Interviewer: A tryptophan sits on a helix in the middle of this site, flanked by acidic and hydrophobic side chains. The target is a TetR family transcriptional regulator from Actinomycetes: MQSESRPIGRKRNPIIEEARRRQIIDAAIETVASIGYAQASLSRIAQHAQISKSVISYHFAGKDELLEQVVKQIYDDTWAFIEARLETETTAAGRLRAYIQSNLDYLRSHRSRVLAVGDIVGSHRAADGTPRFATTTDESVITLLTDILRQGLDDGEFRDFDPQVVAVTVGQALIGALSRWAVDPTVDLTAYAIELITLFDRATRK

The starting binder is a nanobody, numbered sequentially along its chain: DVQLQESGGGLVQAGGSLRLSCAASGSTGRFIFQGWWRQAPGKEREFVARITSGGSTRLADSVKGRFTISIDSAENTLALQMNRLKPEDTAVYYCFADNFFEYWGQGTQVTVSS

Co-folded model of the target and the binder:
């Protein structure tokens, strides 16, 4: 571990600094989820975290960098959640079901994160007025699902079909579930997952 | 925060071979897919190759049969094996990775002399 220039007193503790960055990121997520992107100033985030605004400025160059790190953290956590469940499956059909199930389980169990990332990605603009964050989530989903479906076709698990068309369709069905749930949180995502799994199992089986 | 670092670029004669590597730091190292893009002087950045977490690959038509993309499980690094290089392959090669967010490296120069 390298030593920074020496101030009078002790060096910073990397474990404490990482914990503080995570505290700030979590506070930003909750603030955006509760009062929206436009109202989530650094001052409001600092209030939620019960720290000074200058502590936030020490760890992040500003609101733009903080929100970029929030998006990156949420996406990293989302992929880890999904991947862990895909890894337990030995068949392509199993991985397809696990993808659908884990997506709806994530929505149900991580509402604040889902709402925050949606608001940030949809609202956040660069200085020139363009969207700041890449909109690659659709392509990421299509690539992942096409890979799963192609493996199942190659292994003889599925009937013959165009794997990219089916991948797009699964992805859009999941976006549909998200859209309904975001507007109406009483939507039963457990039942929704069962229906989507049944639908695509019947659509892909021999 | 994820940082991607390319290595293995350099000068090589036409017909030769070169192997690029890309190491990721600051993450779990898990991506939905990873790959390579390149940018020749005065041209737009163009797709070269991609590999998914399941091992499926896609290559641009201009490099099919000559380039191979892989993940080196011993070093857990992304690789691009470039064979039968042509002057037209001269470019800055960028590593990229995706787990719903795109990450890009700084690029490594590949120069193919005739």

How do the two meet?

Designer: The binder's I32, in CDR1, lies against that tryptophan, the target's W79. CDR3 sets F100 and F101 beside the target's Y75, while CDR2 reaches D147 and Q151. All structures and outcomes here are computed, not measured, with each effect drawn from comparing predicted interfaces. Each mutant is made from the best design so far, the incumbent, and judged against it.

Interviewer: Help me understand how Y103F affects recognition of the target.

Designer: Predicted recognition suffers badly. The binder's Y103, in CDR3, rests against the target's K72, but the mutant cannot be placed reliably. Only a hydroxyl is removed, and the contacts don't explain why that costs so much.

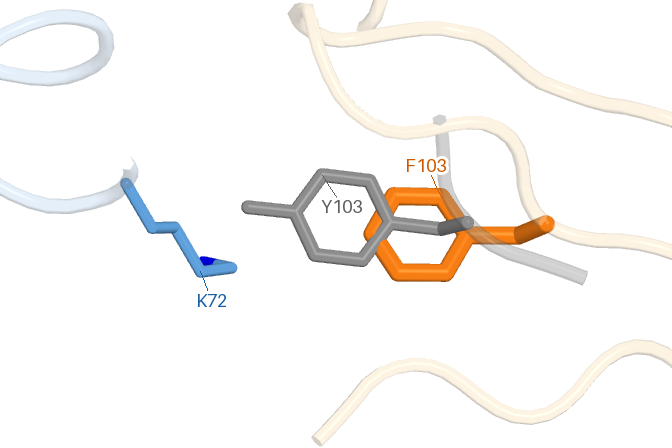
Y103F beside the target's K72, with the old side chain gray, the new one orange and target residues blue. Each close-up shows one of several predicted models, with close polar atoms joined by dashes; the text follows the consensus of the predictions, so the two can differ.

Interviewer: Will R58Y let the binder engage the target more strongly?

Designer: No, it is predicted to engage about as strongly. In CDR2, R58 has no stable partner, and tyrosine only grazes the target's R150. Elsewhere, the binder's D1 and Y103 lose the target's K72, and its T52 loses a hydrogen bond to D147. The incumbent stays.

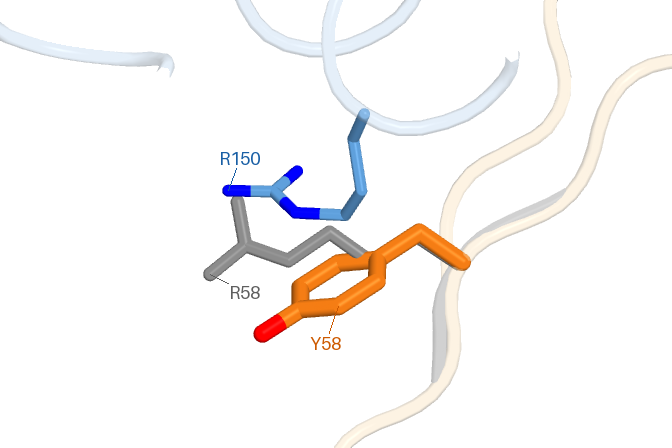
R58Y near the target's R150, with the old binder laid onto the new pose.

Interviewer: Is my colleague right that E102Q binds more poorly than the incumbent?

Designer: No, it is predicted to bind more strongly, and the swap is kept. This CDR3 residue goes from leaning on the target's T136 to hydrogen bonding with it. An amide can donate as well as accept, which probably suits a threonine neighbour. The binder's R30 also gains the target's A80 and loses a salt bridge with E87.

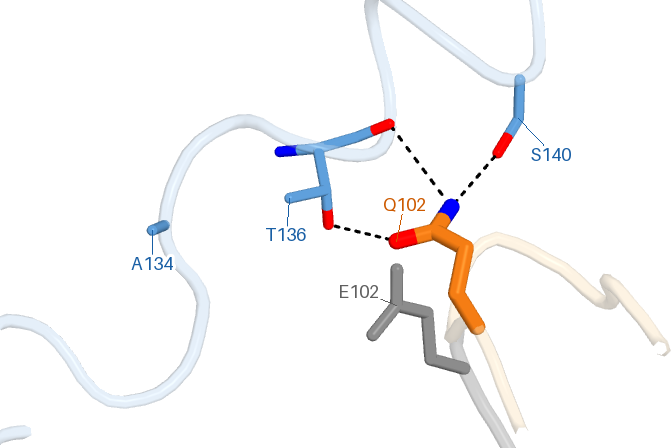
E102Q with the target's A134, T136 and S140.

Interviewer: Does I32T weaken or strengthen the association?

Designer: It greatly weakens the modelled association. Isoleucine fits against the target's W79 and L144, whereas threonine leaves no trustworthy pose. A smaller, polar side chain presumably covers that greasy patch poorly.

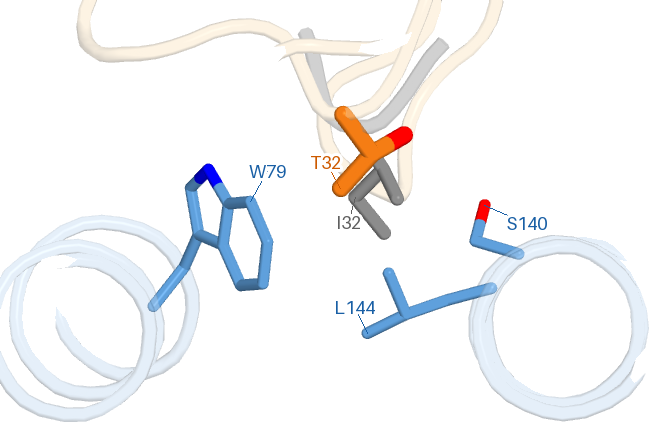
I32T with the target's W79, S140 and L144.

Interviewer: What does R30N do to recognition?

Designer: Recognition is predicted to suffer. In CDR1, R30 forms a salt bridge with the target's E83, touches A80 and makes a backbone hydrogen bond to D76. Asparagine holds no lasting contact, probably because it lacks both the reach and the charge.

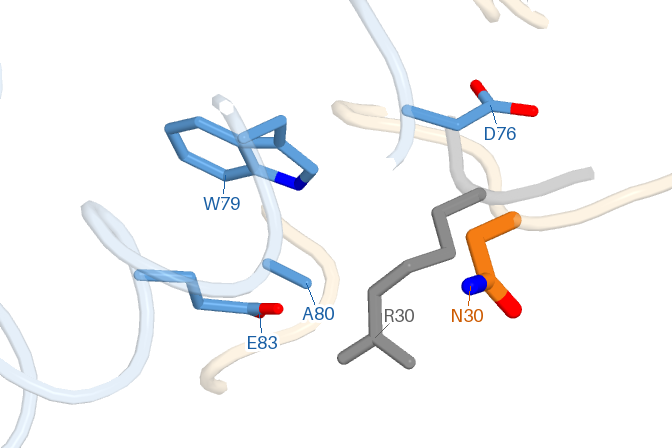
R30N with the target's D76, W79, A80 and E83.

Interviewer: Will I32F give stronger engagement?

Designer: No, far weaker in the prediction. Isoleucine's fit against the target's W79 and L144 gives way to an uncertain pose. Phenylalanine is hydrophobic too, so, taken with threonine, this suggests that size and shape matter here.

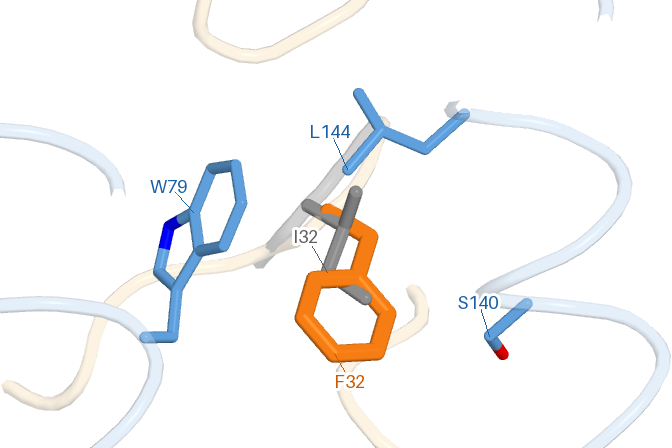
I32F with the target's W79, S140 and L144.

Interviewer: My colleague thinks F101Y binds more poorly. Is that true?

Designer: Yes, the prediction is much poorer. The binder's F101 nestles among the target's V71, K72, Y75 and F133, and with tyrosine no dependable arrangement emerges. That largely nonpolar pocket may have neither room nor a partner for a hydroxyl.

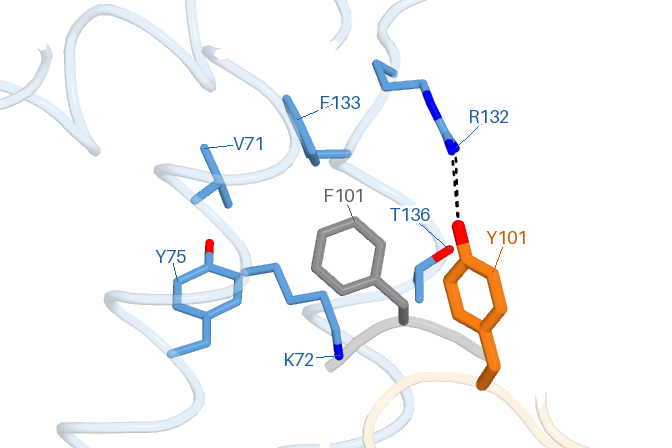
F101Y with the target's V71, K72, Y75, R132, F133 and T136.

Interviewer: Does R30F strengthen the association or weaken it?

Designer: It weakens it sharply, by prediction. Arginine's links to the target's D76, A80 and E83 are replaced by a backbone hydrogen bond to W79. A bulky, uncharged ring seems a poor match for this acidic stretch.

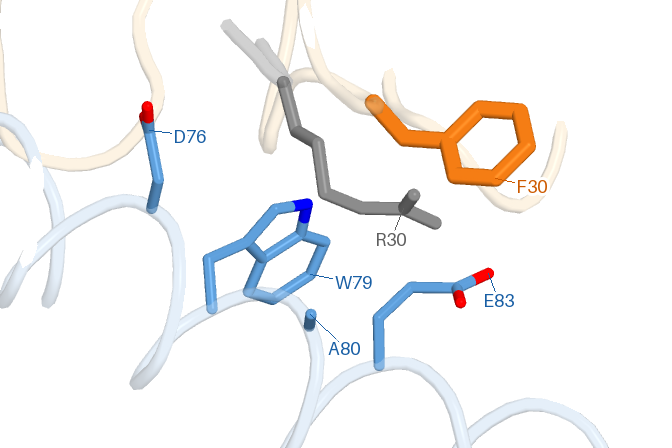
R30F with the target's D76, W79, A80 and E83.

Interviewer: How does G54I affect recognition?

Designer: Predicted recognition improves, and the swap joins E102Q in the incumbent. This CDR2 glycine only skims the target's E83 and E87, while isoleucine reaches L86, R95 and I148, plausibly covering nonpolar surface that glycine leaves bare. The binder's F33 also gains the target's S140, and its T52 gains L144.

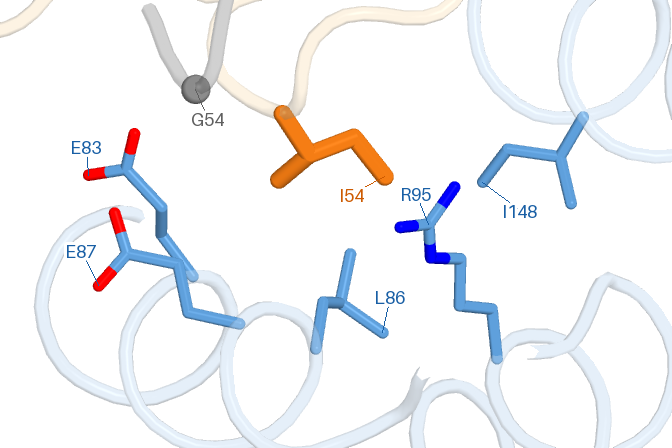
G54I with the target's E83, L86, E87, R95 and I148.

Interviewer: Will the binder engage more strongly with D98S?

Designer: No, it is expected to engage far less strongly. The binder's D98, in CDR3, hydrogen bonds to the target's S140, and so does serine. The contacts therefore don't explain the drop, though aspartate might also help shape the loop.

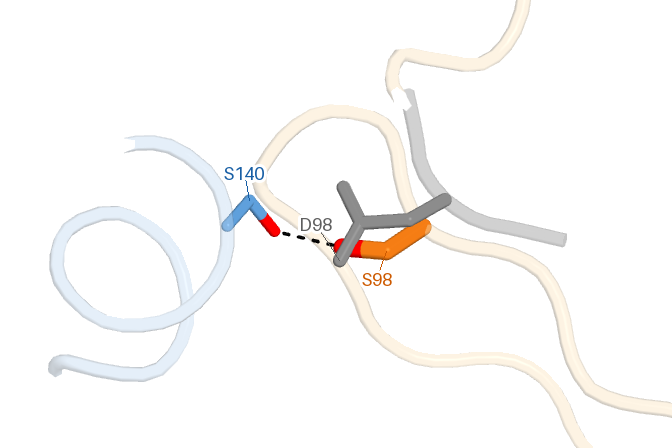
D98S beside the target's S140.

Interviewer: Is F100Y a poorer binder, as my colleague believes?

Designer: No, predicted binding is comparable, so phenylalanine stays. Both rings lie against the target's Y75 and T137. Tyrosine gives up contact with S140 and a backbone hydrogen bond to T136, while the binder's N99 gains a hydrogen bond to D76. The changes may roughly cancel.

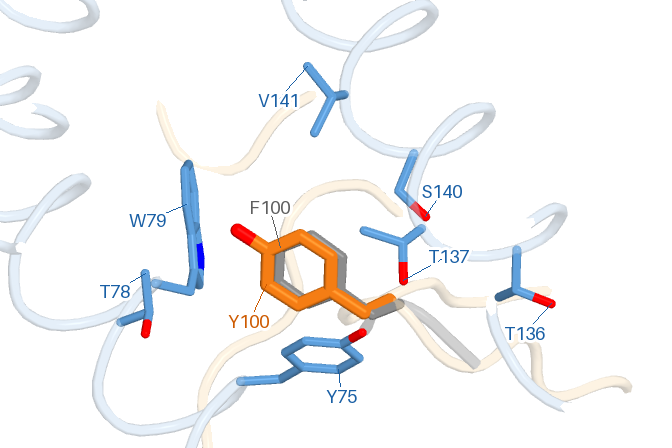
F100Y with the target's Y75, T78, W79, T136, T137, S140 and V141.

Interviewer: Does D98Y weaken or strengthen the association?

Designer: The computed association is much weaker. Tyrosine touches the target's S140 without aspartate's hydrogen bond. The binder's F33 and F96 pick up the target's E139, but F100 loses T136 and T137, and I54 loses L86. The ring seems to nudge the interface out of place.

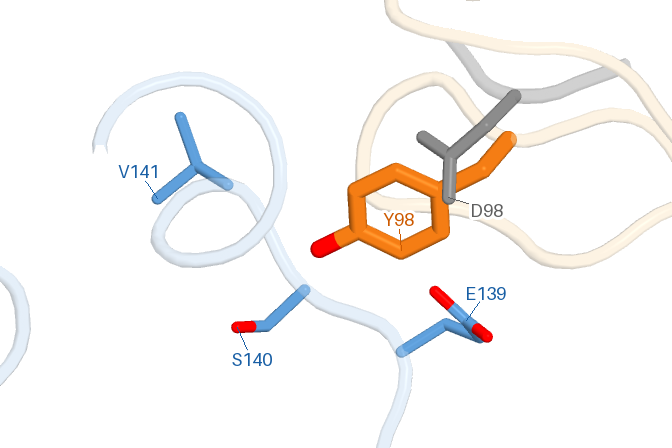
D98Y with the target's E139, S140 and V141.

Interviewer: What effect does G29V have on recognition?

Designer: Predicted recognition looks essentially the same, and the swap is not kept. At this CDR1 position, glycine and valine alike just brush the target's D76, so the added carbons apparently find little to cover.

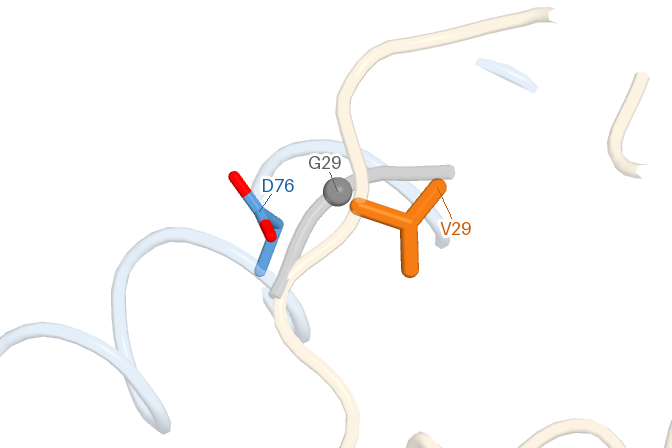
G29V near the target's D76.

Interviewer: Will F100P make engagement stronger?

Designer: No, the prediction is weaker. Proline keeps the target's Y75 and adds K72, but loses T136, T137 and S140, while the binder's F101 slips off K72 and Y75. New backbone hydrogen bonds from CDR1 to K72 don't make up for it. Since tyrosine is tolerated, an aromatic ring probably helps seat this loop.

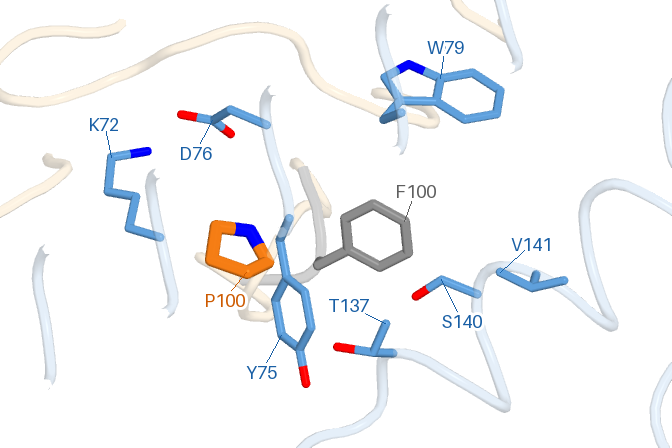
F100P with the target's K72, Y75, D76, W79, T137, S140 and V141.

Interviewer: My colleague expects T57R to bind more poorly. Do you agree?

Designer: No, modelled binding is comparable, and the incumbent stands. Either side chain at this CDR2 position hardly reaches the target's Q151. The binder's Q102 gains a hydrogen bond to S140, without evident benefit.

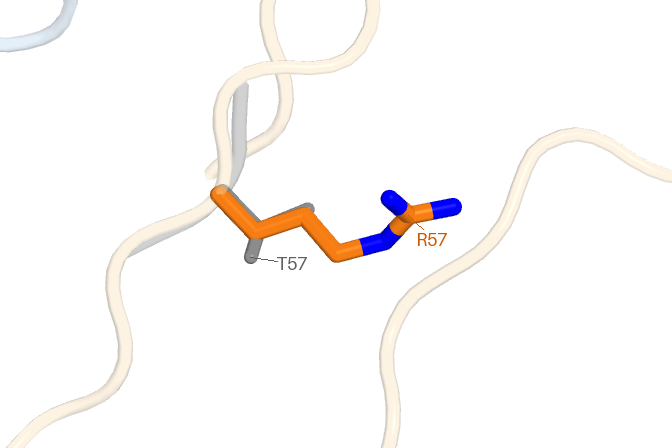
T57R, with no target residue close enough to be drawn.

Interviewer: Is the association weaker or stronger with R30P?

Designer: Weaker, as modelled. Proline sits against the target's W79 and A80 but loses the E83 salt bridge and the backbone bond to D76. The binder's F33 and Q102 also lose contacts. Asparagine, phenylalanine and proline all give up that salt bridge, which suggests that it matters.

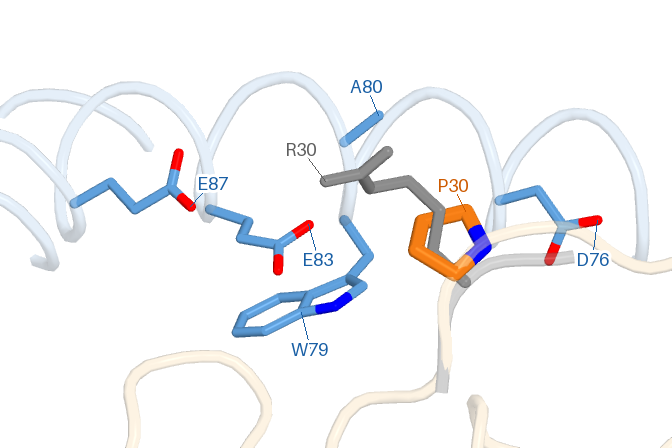
R30P with the target's D76, W79, A80, E83 and E87.

Interviewer: How does recognition respond to D98R?

Designer: It suffers heavily in the prediction. Arginine forms a salt bridge with the target's D138 and touches S140, but the hydrogen bond goes, and the binder's F100 again loses T136 and T137. With serine and tyrosine also faring badly, the position appears to need aspartate's particular size and charge.

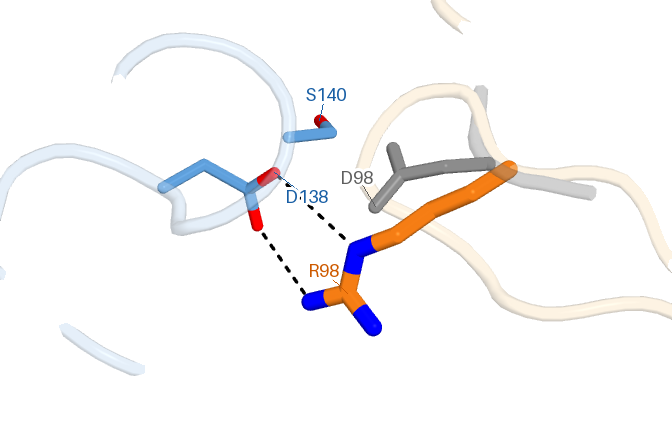
D98R with the target's D138 and S140.

Interviewer: Will S56L let the binder engage more strongly?

Designer: Yes, more strongly by prediction, and the swap is kept. This CDR2 serine only skirts the target's R95, D147, I148 and Q151, whereas leucine settles against I148 and Q151, probably extending the nonpolar contact near the binder's I54. Its Q102 gains a hydrogen bond to S140, although F33 loses S140 and T52 loses L144 and D147.

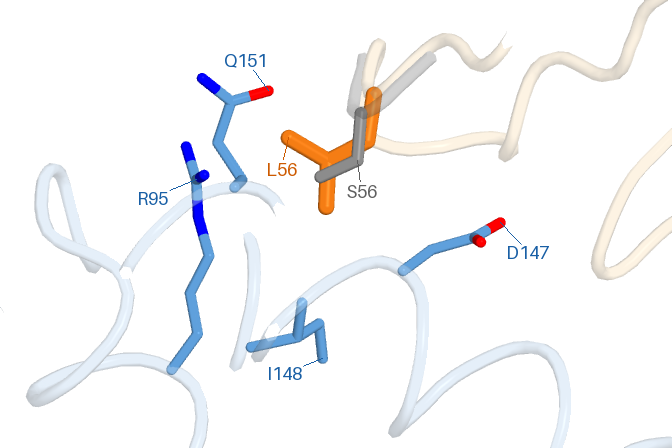
S56L with the target's R95, D147, I148 and Q151.

Interviewer: Which design comes out best overall?

Designer: G54I/S56L/E102Q, which has a confidently modelled interface and is predicted to bind far better than the start: DVQLQESGGGLVQAGGSLRLSCAASGSTGRFIFQGWWRQAPGKEREFVARITSIGLTRLADSVKGRFTISIDSAENTLALQMNRLKPEDTAVYYCFADNFFQYWGQGTQVTVSS

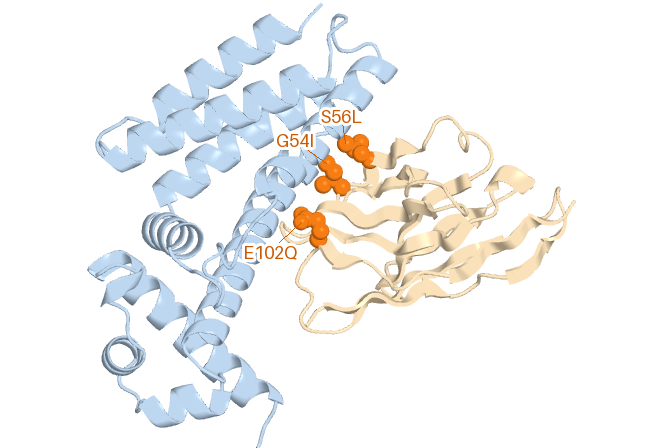
The whole final complex, with the target pale blue, the binder pale orange and side chains that differ from the start as orange spheres.

Interviewer: What does this target want from a binder?

Designer: The predictions favor a closely fitted hydrophobic centre: isoleucine at binder position 32 against the target's W79 and L144, phenylalanine at 101 among V71, K72, Y75 and F133, and either phenylalanine or tyrosine at 100. Around it, they favor arginine at 30 for the target's E83, aspartate at 98 for S140, glutamine at 102 for T136, and tyrosine at 103. In CDR2, they favor aliphatic side chains at 54 and 56, covering the target's L86, I148 and Q151.

They argue against resizing the binder's I32, adding a hydroxyl to F101 or removing one from Y103, putting proline at 100, and replacing R30 or D98, even when the replacement offers a new contact. The swaps at 29, 57 and 58 make little predicted difference. Added bulk seems to pay where a small residue faces uncovered nonpolar surface.